Mutating a nanobody against PurS

The target is the bacterial phosphoribosylformylglycinamidine synthase subunit PurS: MKARVHVSLKTGVLDPQGKAIGLTLANLGFTGLGEVRQGKLIELELTEDDAEAARKSVEEMCEKLLANTVIENYAIEFEDD

The starting nanobody, numbered sequentially along its chain, is: DVQLVESGGGLVHPGGSLRLSCAASGRTSRIAVMGWFRQAPGKDREFVAAIHWYSGRTYYADSVQGRFTISRDNDKNSVYLQMNSLKPEDTAVYYCAALKILRSEPVGDDYNYWGRGTQVTVSS

The two are predicted to dock like this:
Amino acid sequence: MKARVHVSLKTGVLDPQGKAIGLTLANLGFTGLGEVRQGKLIELELTEDDAEAARKSVEEMCEKLLANTVIENYAIEFEDD
Amino acid sequence: DVQLVESGGGLVHPGGSLRLSCAASGRTSRIAVMGWFRQAPGKDREFVAAIHWYSGRTYYADSVQGRFTISRDNDKNSVYLQMNSLKPEDTAVYYCAALKILRSEPVGDDYNYWGRGTQVTVSS
């Protein structure tokens, strides 16, 4: 089973790299651009045969390591093959 | 493919309690989060509470924290909202919703499946 974990900063948390990207795009001549915010995609290959246990385990991985839940949110997409 | 049916709404005096129920049917194995939203007349629909289906982790809007409790019964494919210390401001249509994506702070109204709603009225 495969899981895709999207990690992004919470609303209101400063994103200096996103801000720097936005300024650079404007300097390159792109218009119509608002706020730029950056995140991570973490892809996991899971060997657990029990789908419910695997889903619960990935949630715990996010809470313990993959996201800093003080400043970040996560969203987990599971492939149900 | 998932159907949600709310029940338990009604009229109650300020300070009273109600318990809402939501039964899910159909392809319920796709549900990762169950939540409650509400919409008062003339206002936007707002988040109330949510529960992660597998872990039981819960989330609450600030306006209801400490007064409302969301719970689940996986055997019955149901979620509940125990509403205590009700205020006139809690008057709204309450919607059950289900989300396929397991995400932290599932407060956005982009849930995949929605019930028809149940009226809750808090009045003297």

All structures and effects on binding described here come from computational prediction, not from experiments.

Problem: How does the starting nanobody respond to p.Tyr54Glu and p.Arg57Lys in CDR2, together with p.Ile101Phe in CDR3?

Solution: Predicted affinity falls sharply, and the mutant cannot be placed reliably on the target. Originally, Tyr54 rests against target Glu52 and Arg55, Arg57 forms salt bridges with target Glu59, Glu60 and Glu63, and Ile101 touches target Ala75. A glutamate may be repelled by this acidic helix, but no mutation can be blamed individually.

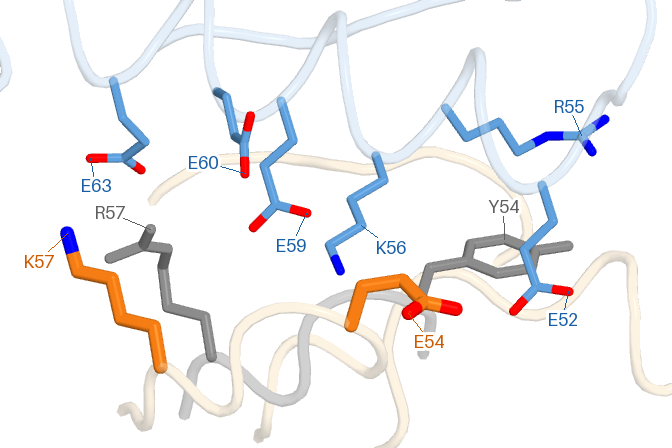
Mutations p.Tyr54Glu and p.Arg57Lys, with old side chains gray, new ones orange and target residues, including Glu52, Arg55, Glu59 and Glu63, blue. Throughout, dashed lines are the polar contacts of just the one model drawn; the text counts only contacts that most of the models share.

Problem: What does p.Ser104Val do in CDR3?

Solution: It is predicted to weaken binding greatly. Ser104 hydrogen-bonds to target Asn73 and the backbone of target Tyr74, and also pairs with Tyr74 backbone to backbone. Valine is branched and lacks a hydroxyl, which may explain why no dependable complex emerges.

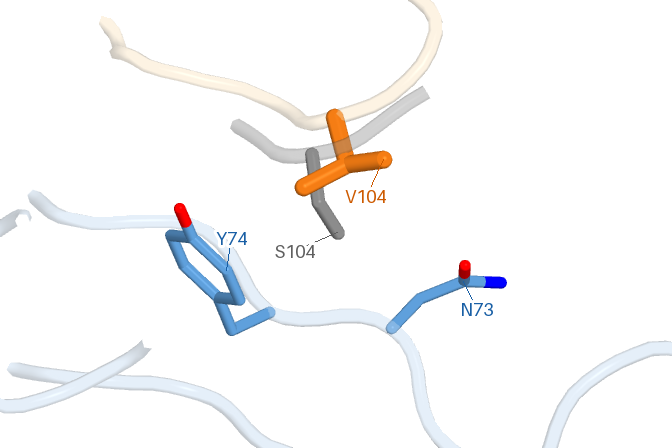
Mutation p.Ser104Val beside target Asn73 and Tyr74.

Problem: What follows from combining p.Tyr54Leu, p.Tyr59His and p.Ser104Asp?

Solution: Predicted affinity rises, and this mutant becomes the current lead. Leu54 takes over the contacts with target Glu52 and Arg55. Asp104 preserves serine's hydrogen bonds and also nestles against target Asn73. In CDR2, Tyr59 only grazed target Glu63, and His59 has no lasting partner. Elsewhere, nanobody Arg30 gains a salt bridge to target Asp80, while nanobody His52 stops leaning on target Glu59. The credit cannot be divided among the mutations.

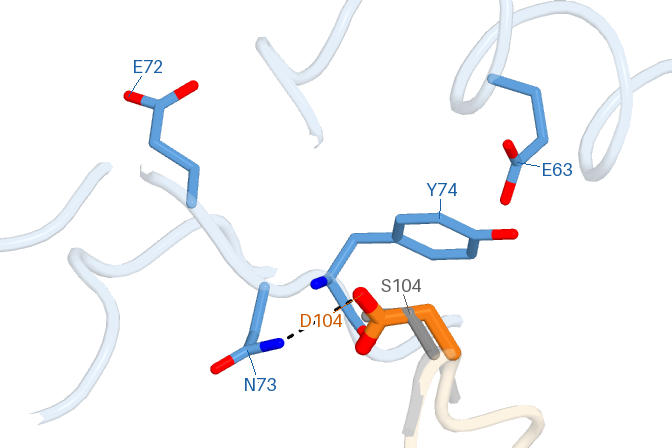
Mutation p.Ser104Asp with target Glu63, Glu72, Asn73 and Tyr74.

Problem: How does the current lead fare with p.Arg57Lys, p.Leu102Lys and p.Asp104Val?

Solution: The mutant ranks far worse, with no trustworthy binding arrangement. In the current lead, Arg57 pairs with target Glu63, while CDR3's Leu102 lies against target Glu59, Ile76 and Phe78 and hydrogen-bonds to Ile76 backbone to backbone. Lysine would bring charge into that largely hydrophobic spot, although Val104, already damaging alone in the model, could suffice.

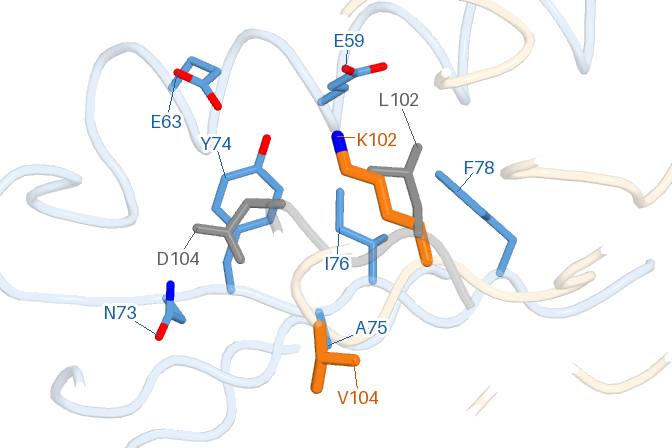
Mutations p.Leu102Lys and p.Asp104Val, overlaid on the earlier design's pose, near target Asn73, Tyr74, Ile76 and Phe78.

Problem: What happens when p.Leu54Ala shortens this CDR2 side chain?

Solution: The mutation is predicted to be tolerated, with about the same rank, and the current lead stays. Ala54 trades target Glu52 and Arg55 for Lys56, and nanobody His52 settles against target Glu59 again. Bulk at position 54 therefore seems dispensable.

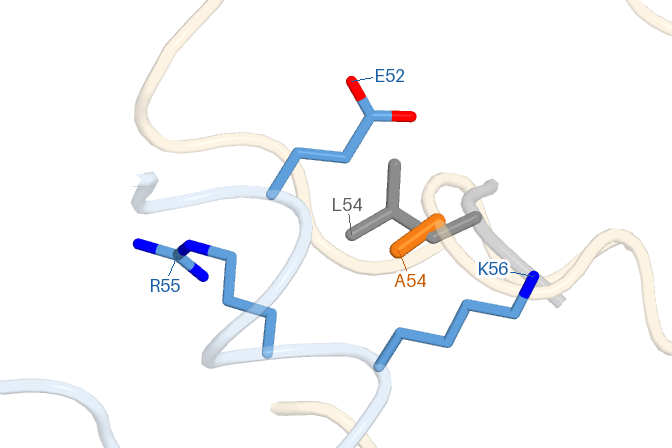
Mutation p.Leu54Ala near target Glu52, Arg55 and Lys56.

Problem: What is the joint effect of p.Arg57Ser, p.Asp104Gln and p.Asn112Asp?

Solution: They are predicted to be severely damaging, leaving the complex unresolved. Serine cannot reproduce Arg57's salt bridge to target Glu63, and glutamine may be too long for Asp104's hydrogen bonds to target Asn73 and Tyr74. CDR3's Asn112 has no stable target contact to lose. The individual effects remain unknown.

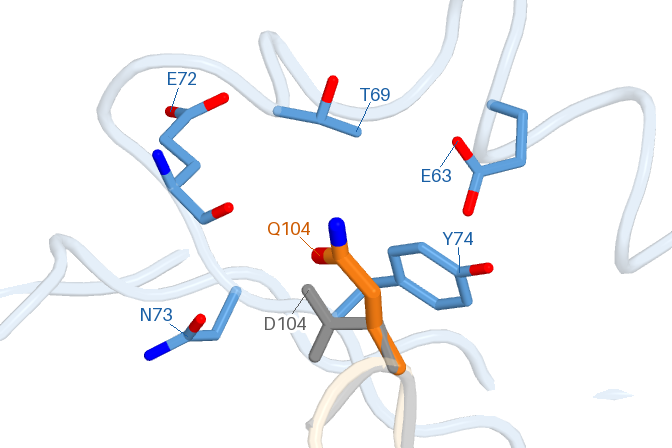
Mutation p.Asp104Gln among target Thr69, Glu72, Asn73 and Tyr74.

Problem: How does p.Asp104Leu affect the current lead?

Solution: Predicted affinity drops steeply, and no credible placement remains. Leucine is close to aspartate in shape, but its side chain cannot hydrogen-bond to target Asn73 or Tyr74. Together with the valine result, this suggests that the site needs polarity.

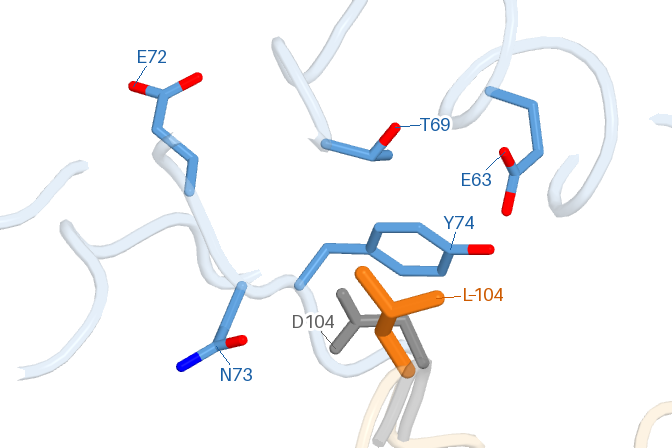
Mutation p.Asp104Leu facing target Glu72, Asn73 and Tyr74.

Problem: What comes of p.Ser55His in CDR2?

Solution: This mutant ranks much worse and has no reliable bound position. Ser55 hydrogen-bonds to target Glu59. Histidine can donate a hydrogen bond too, but its ring probably does not fit where the small hydroxyl sits.

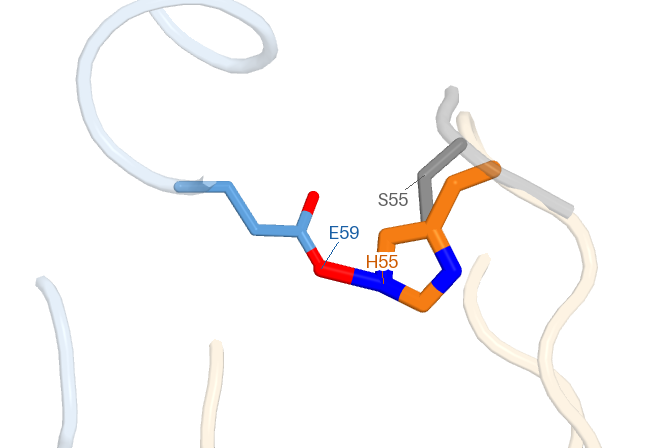
Mutation p.Ser55His next to target Glu59.

Problem: Does p.Ser29Thr in CDR1 make a difference?

Solution: Predicted affinity is essentially unchanged, and the current lead is kept. Serine and threonine both just brush target Arg55, so the added methyl group apparently has little to gain or disturb.

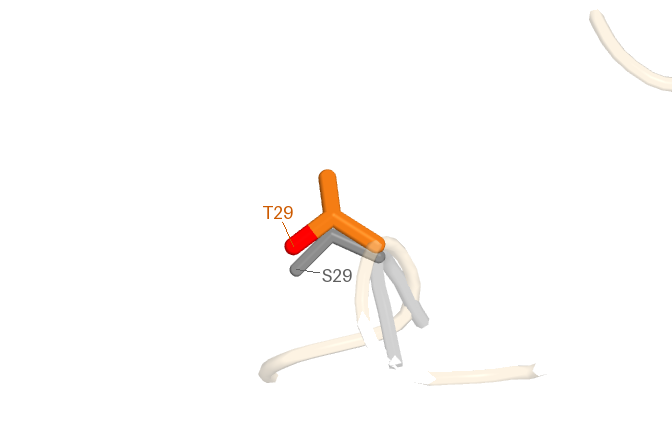
Mutation p.Ser29Thr, with no target residue near enough to draw.

Problem: Where do p.Ser29Tyr, p.Leu102Met and p.Asp104Glu leave the nanobody?

Solution: The combination is predicted to weaken binding markedly, and the model finds no convincing complex. Tyrosine adds bulk near target Arg55, and methionine reshapes the contact with target Ile76 and Phe78. Glutamate keeps aspartate's charge but may overshoot target Asn73 and Tyr74. Any of these could be responsible.

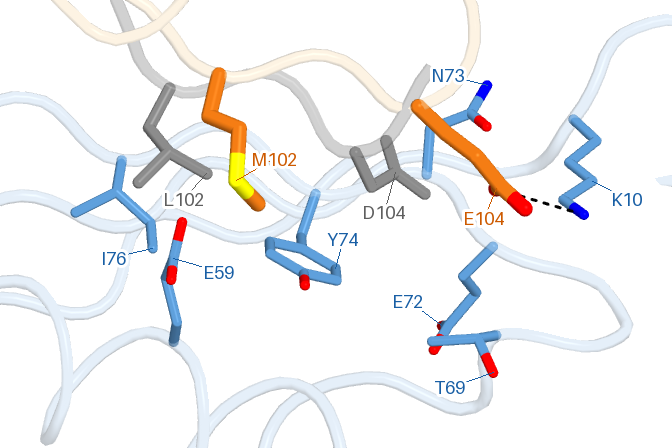
Mutations p.Leu102Met and p.Asp104Glu near target Glu59, Asn73, Tyr74 and Ile76.

Problem: What do p.Leu54Tyr, p.Arg57Tyr and p.Leu102Tyr do together?

Solution: The mutant ranks far worse, and its placement is uncertain. Tyr54 was accommodated in the starting design, so suspicion falls on the other mutations. Tyr57 cannot form a salt bridge with target Glu63, and Tyr102 may crowd the space leucine fills beside target Ile76 and Phe78.

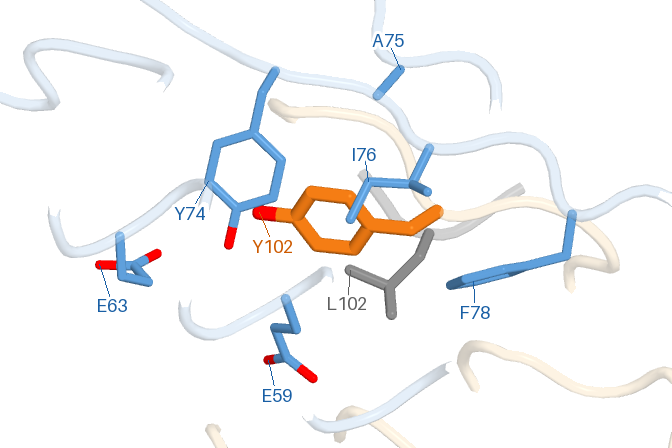
Mutation p.Leu102Tyr, superimposed on the earlier design's pose, with target Glu59, Ile76 and Phe78.

Problem: How does p.Arg30Gln in CDR1 turn out?

Solution: Predicted affinity falls a long way, with no dependable complex. Neutral glutamine cannot keep Arg30's salt bridge to target Asp80. That suggests the charge matters here, although the starting design is modelled as bound without this bridge.

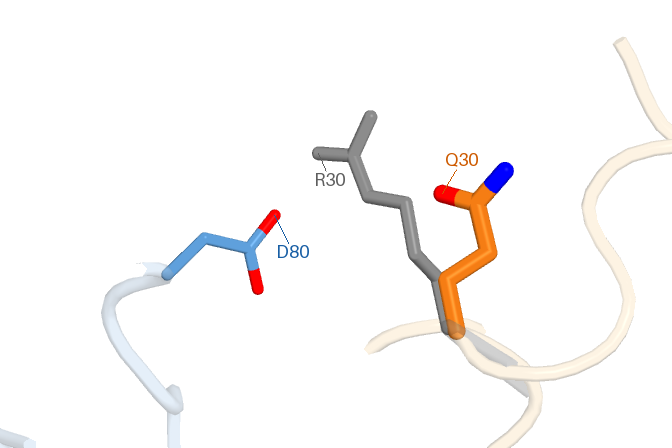
Mutation p.Arg30Gln, placed on the earlier design's pose, near target Asp80.

Problem: What does p.Ala32Asn change in CDR1?

Solution: It is predicted to strengthen binding, and the mutant becomes the current lead. Ala32 has no persistent target contact, whereas the longer Asn32 reaches target Phe78. Lying against that ring plausibly outweighs the accompanying loss of contact between nanobody Ile101 and target Glu77.

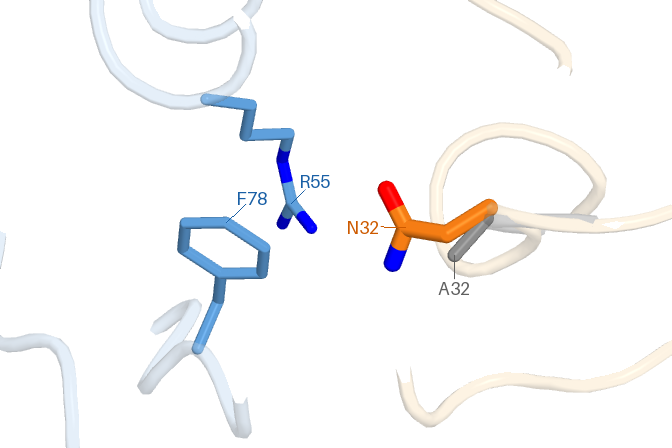
Mutation p.Ala32Asn with target Arg55 and Phe78.

Problem: What is the effect of p.Asp104Ser, which restores the original residue?

Solution: The reversion is predicted to be advantageous and joins the current lead. Serine keeps the hydrogen bonds to target Asn73 and Tyr74. Nanobody Glu105 now rests against Asn73 in place of residue 104, while nanobody Arg103 loses touch with target Ala75. A neutral hydroxyl may suit this acidic target better than a carboxylate. The earlier gain that included Asp104 may thus have come from its companion mutations, though the background differs.

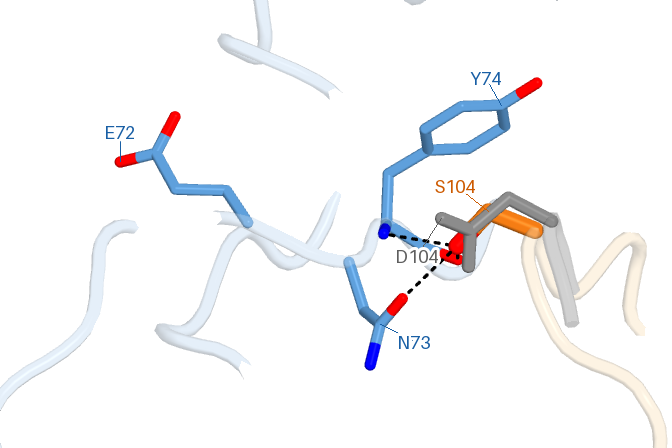
Mutation p.Asp104Ser beside target Glu72, Asn73 and Tyr74.

Problem: How do p.Leu54Ile, p.Ile101Val and p.Leu102Tyr compare with the current lead?

Solution: They rank much worse, yielding no credible complex. The first two are conservative changes, facing target Glu52 and Arg55 and target Ala75, respectively. Tyr102 again replaces leucine against target Ile76 and Phe78, making it the likeliest cause, though it is never tested alone.

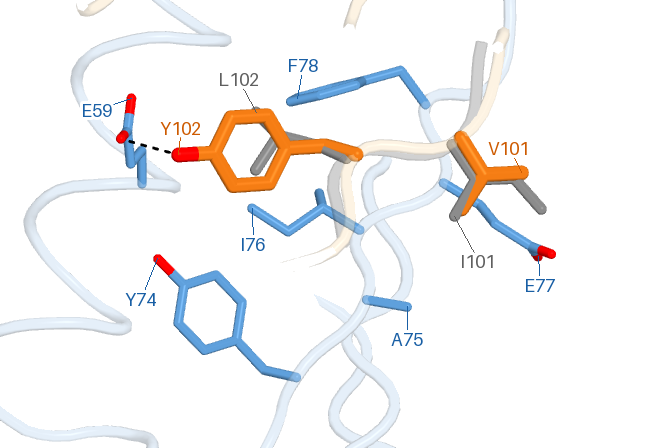
Mutations p.Leu102Tyr and p.Ile101Val near target Ala75, Ile76 and Phe78.

Problem: What results from p.Ser55Gly, p.Ser104Asp and p.Glu105Ile?

Solution: Binding is predicted to weaken greatly, and the nanobody's position becomes uncertain. Glycine removes the hydroxyl that bonds to target Glu59, and isoleucine cannot maintain Glu105's salt bridge to target Lys10. Asp104 was compatible with earlier leads, so those losses probably matter more.

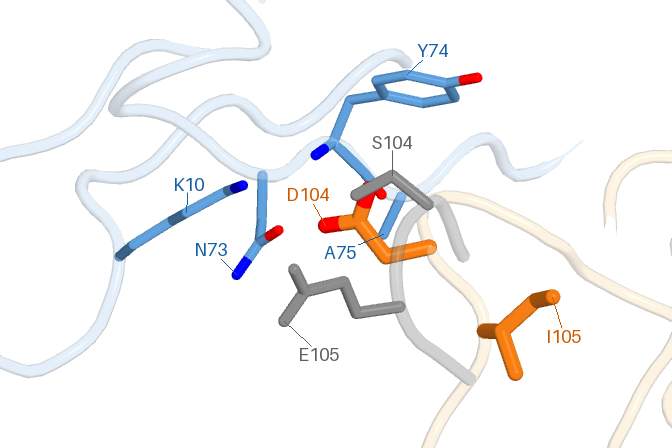
Mutations p.Ser104Asp and p.Glu105Ile, overlaid on the earlier design's pose, with target Lys10, Asn73 and Tyr74.

The best design overall carries p.Ala32Asn, p.Tyr54Leu and p.Tyr59His. It ranks far better than the start and has a confidently predicted interface. Its sequence is: DVQLVESGGGLVHPGGSLRLSCAASGRTSRINVMGWFRQAPGKDREFVAAIHWLSGRTHYADSVQGRFTISRDNDKNSVYLQMNSLKPEDTAVYYCAALKILRSEPVGDDYNYWGRGTQVTVSS

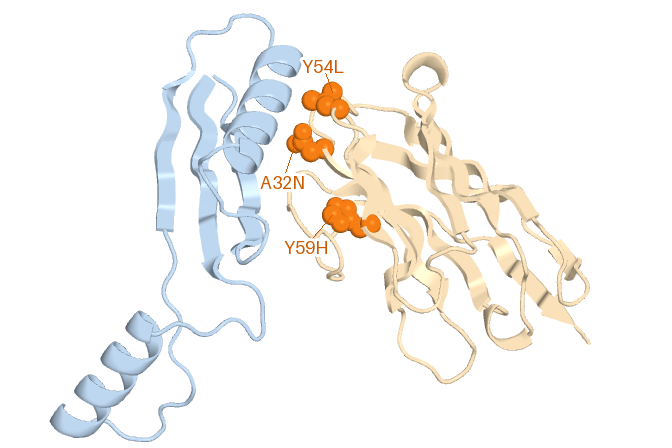
The whole final complex, with the target pale blue, the nanobody pale orange and side chains differing from the start as orange spheres.

The predictions favor a CDR3 that pairs backbone to backbone with the target strand at Tyr74 and Ile76. Nanobody position 104 does best with a small polar side chain, preferably serine, and poorly with valine or leucine. Nanobody Ile101 and Leu102 supply hydrophobic contact with target Ala75, Ile76 and Phe78, and Glu105 supplies a negative charge for target Lys10.

Against the acidic target helix, the predictions favor hydrogen-bond donors, His52 and the small Ser55, for target Glu59, and positive Arg57 for target Glu59 and Glu63. Nanobody positions 29 and 54 allow some variation. In CDR1, Asn32 usefully reaches target Phe78, and Arg30 is worth keeping, although its bridge to target Asp80 is not among the final design's contacts. Replacing Arg57, Leu102 or Glu105, or lengthening residue 104 to glutamine or glutamate, also looks best avoided, though that evidence comes only from combined mutations.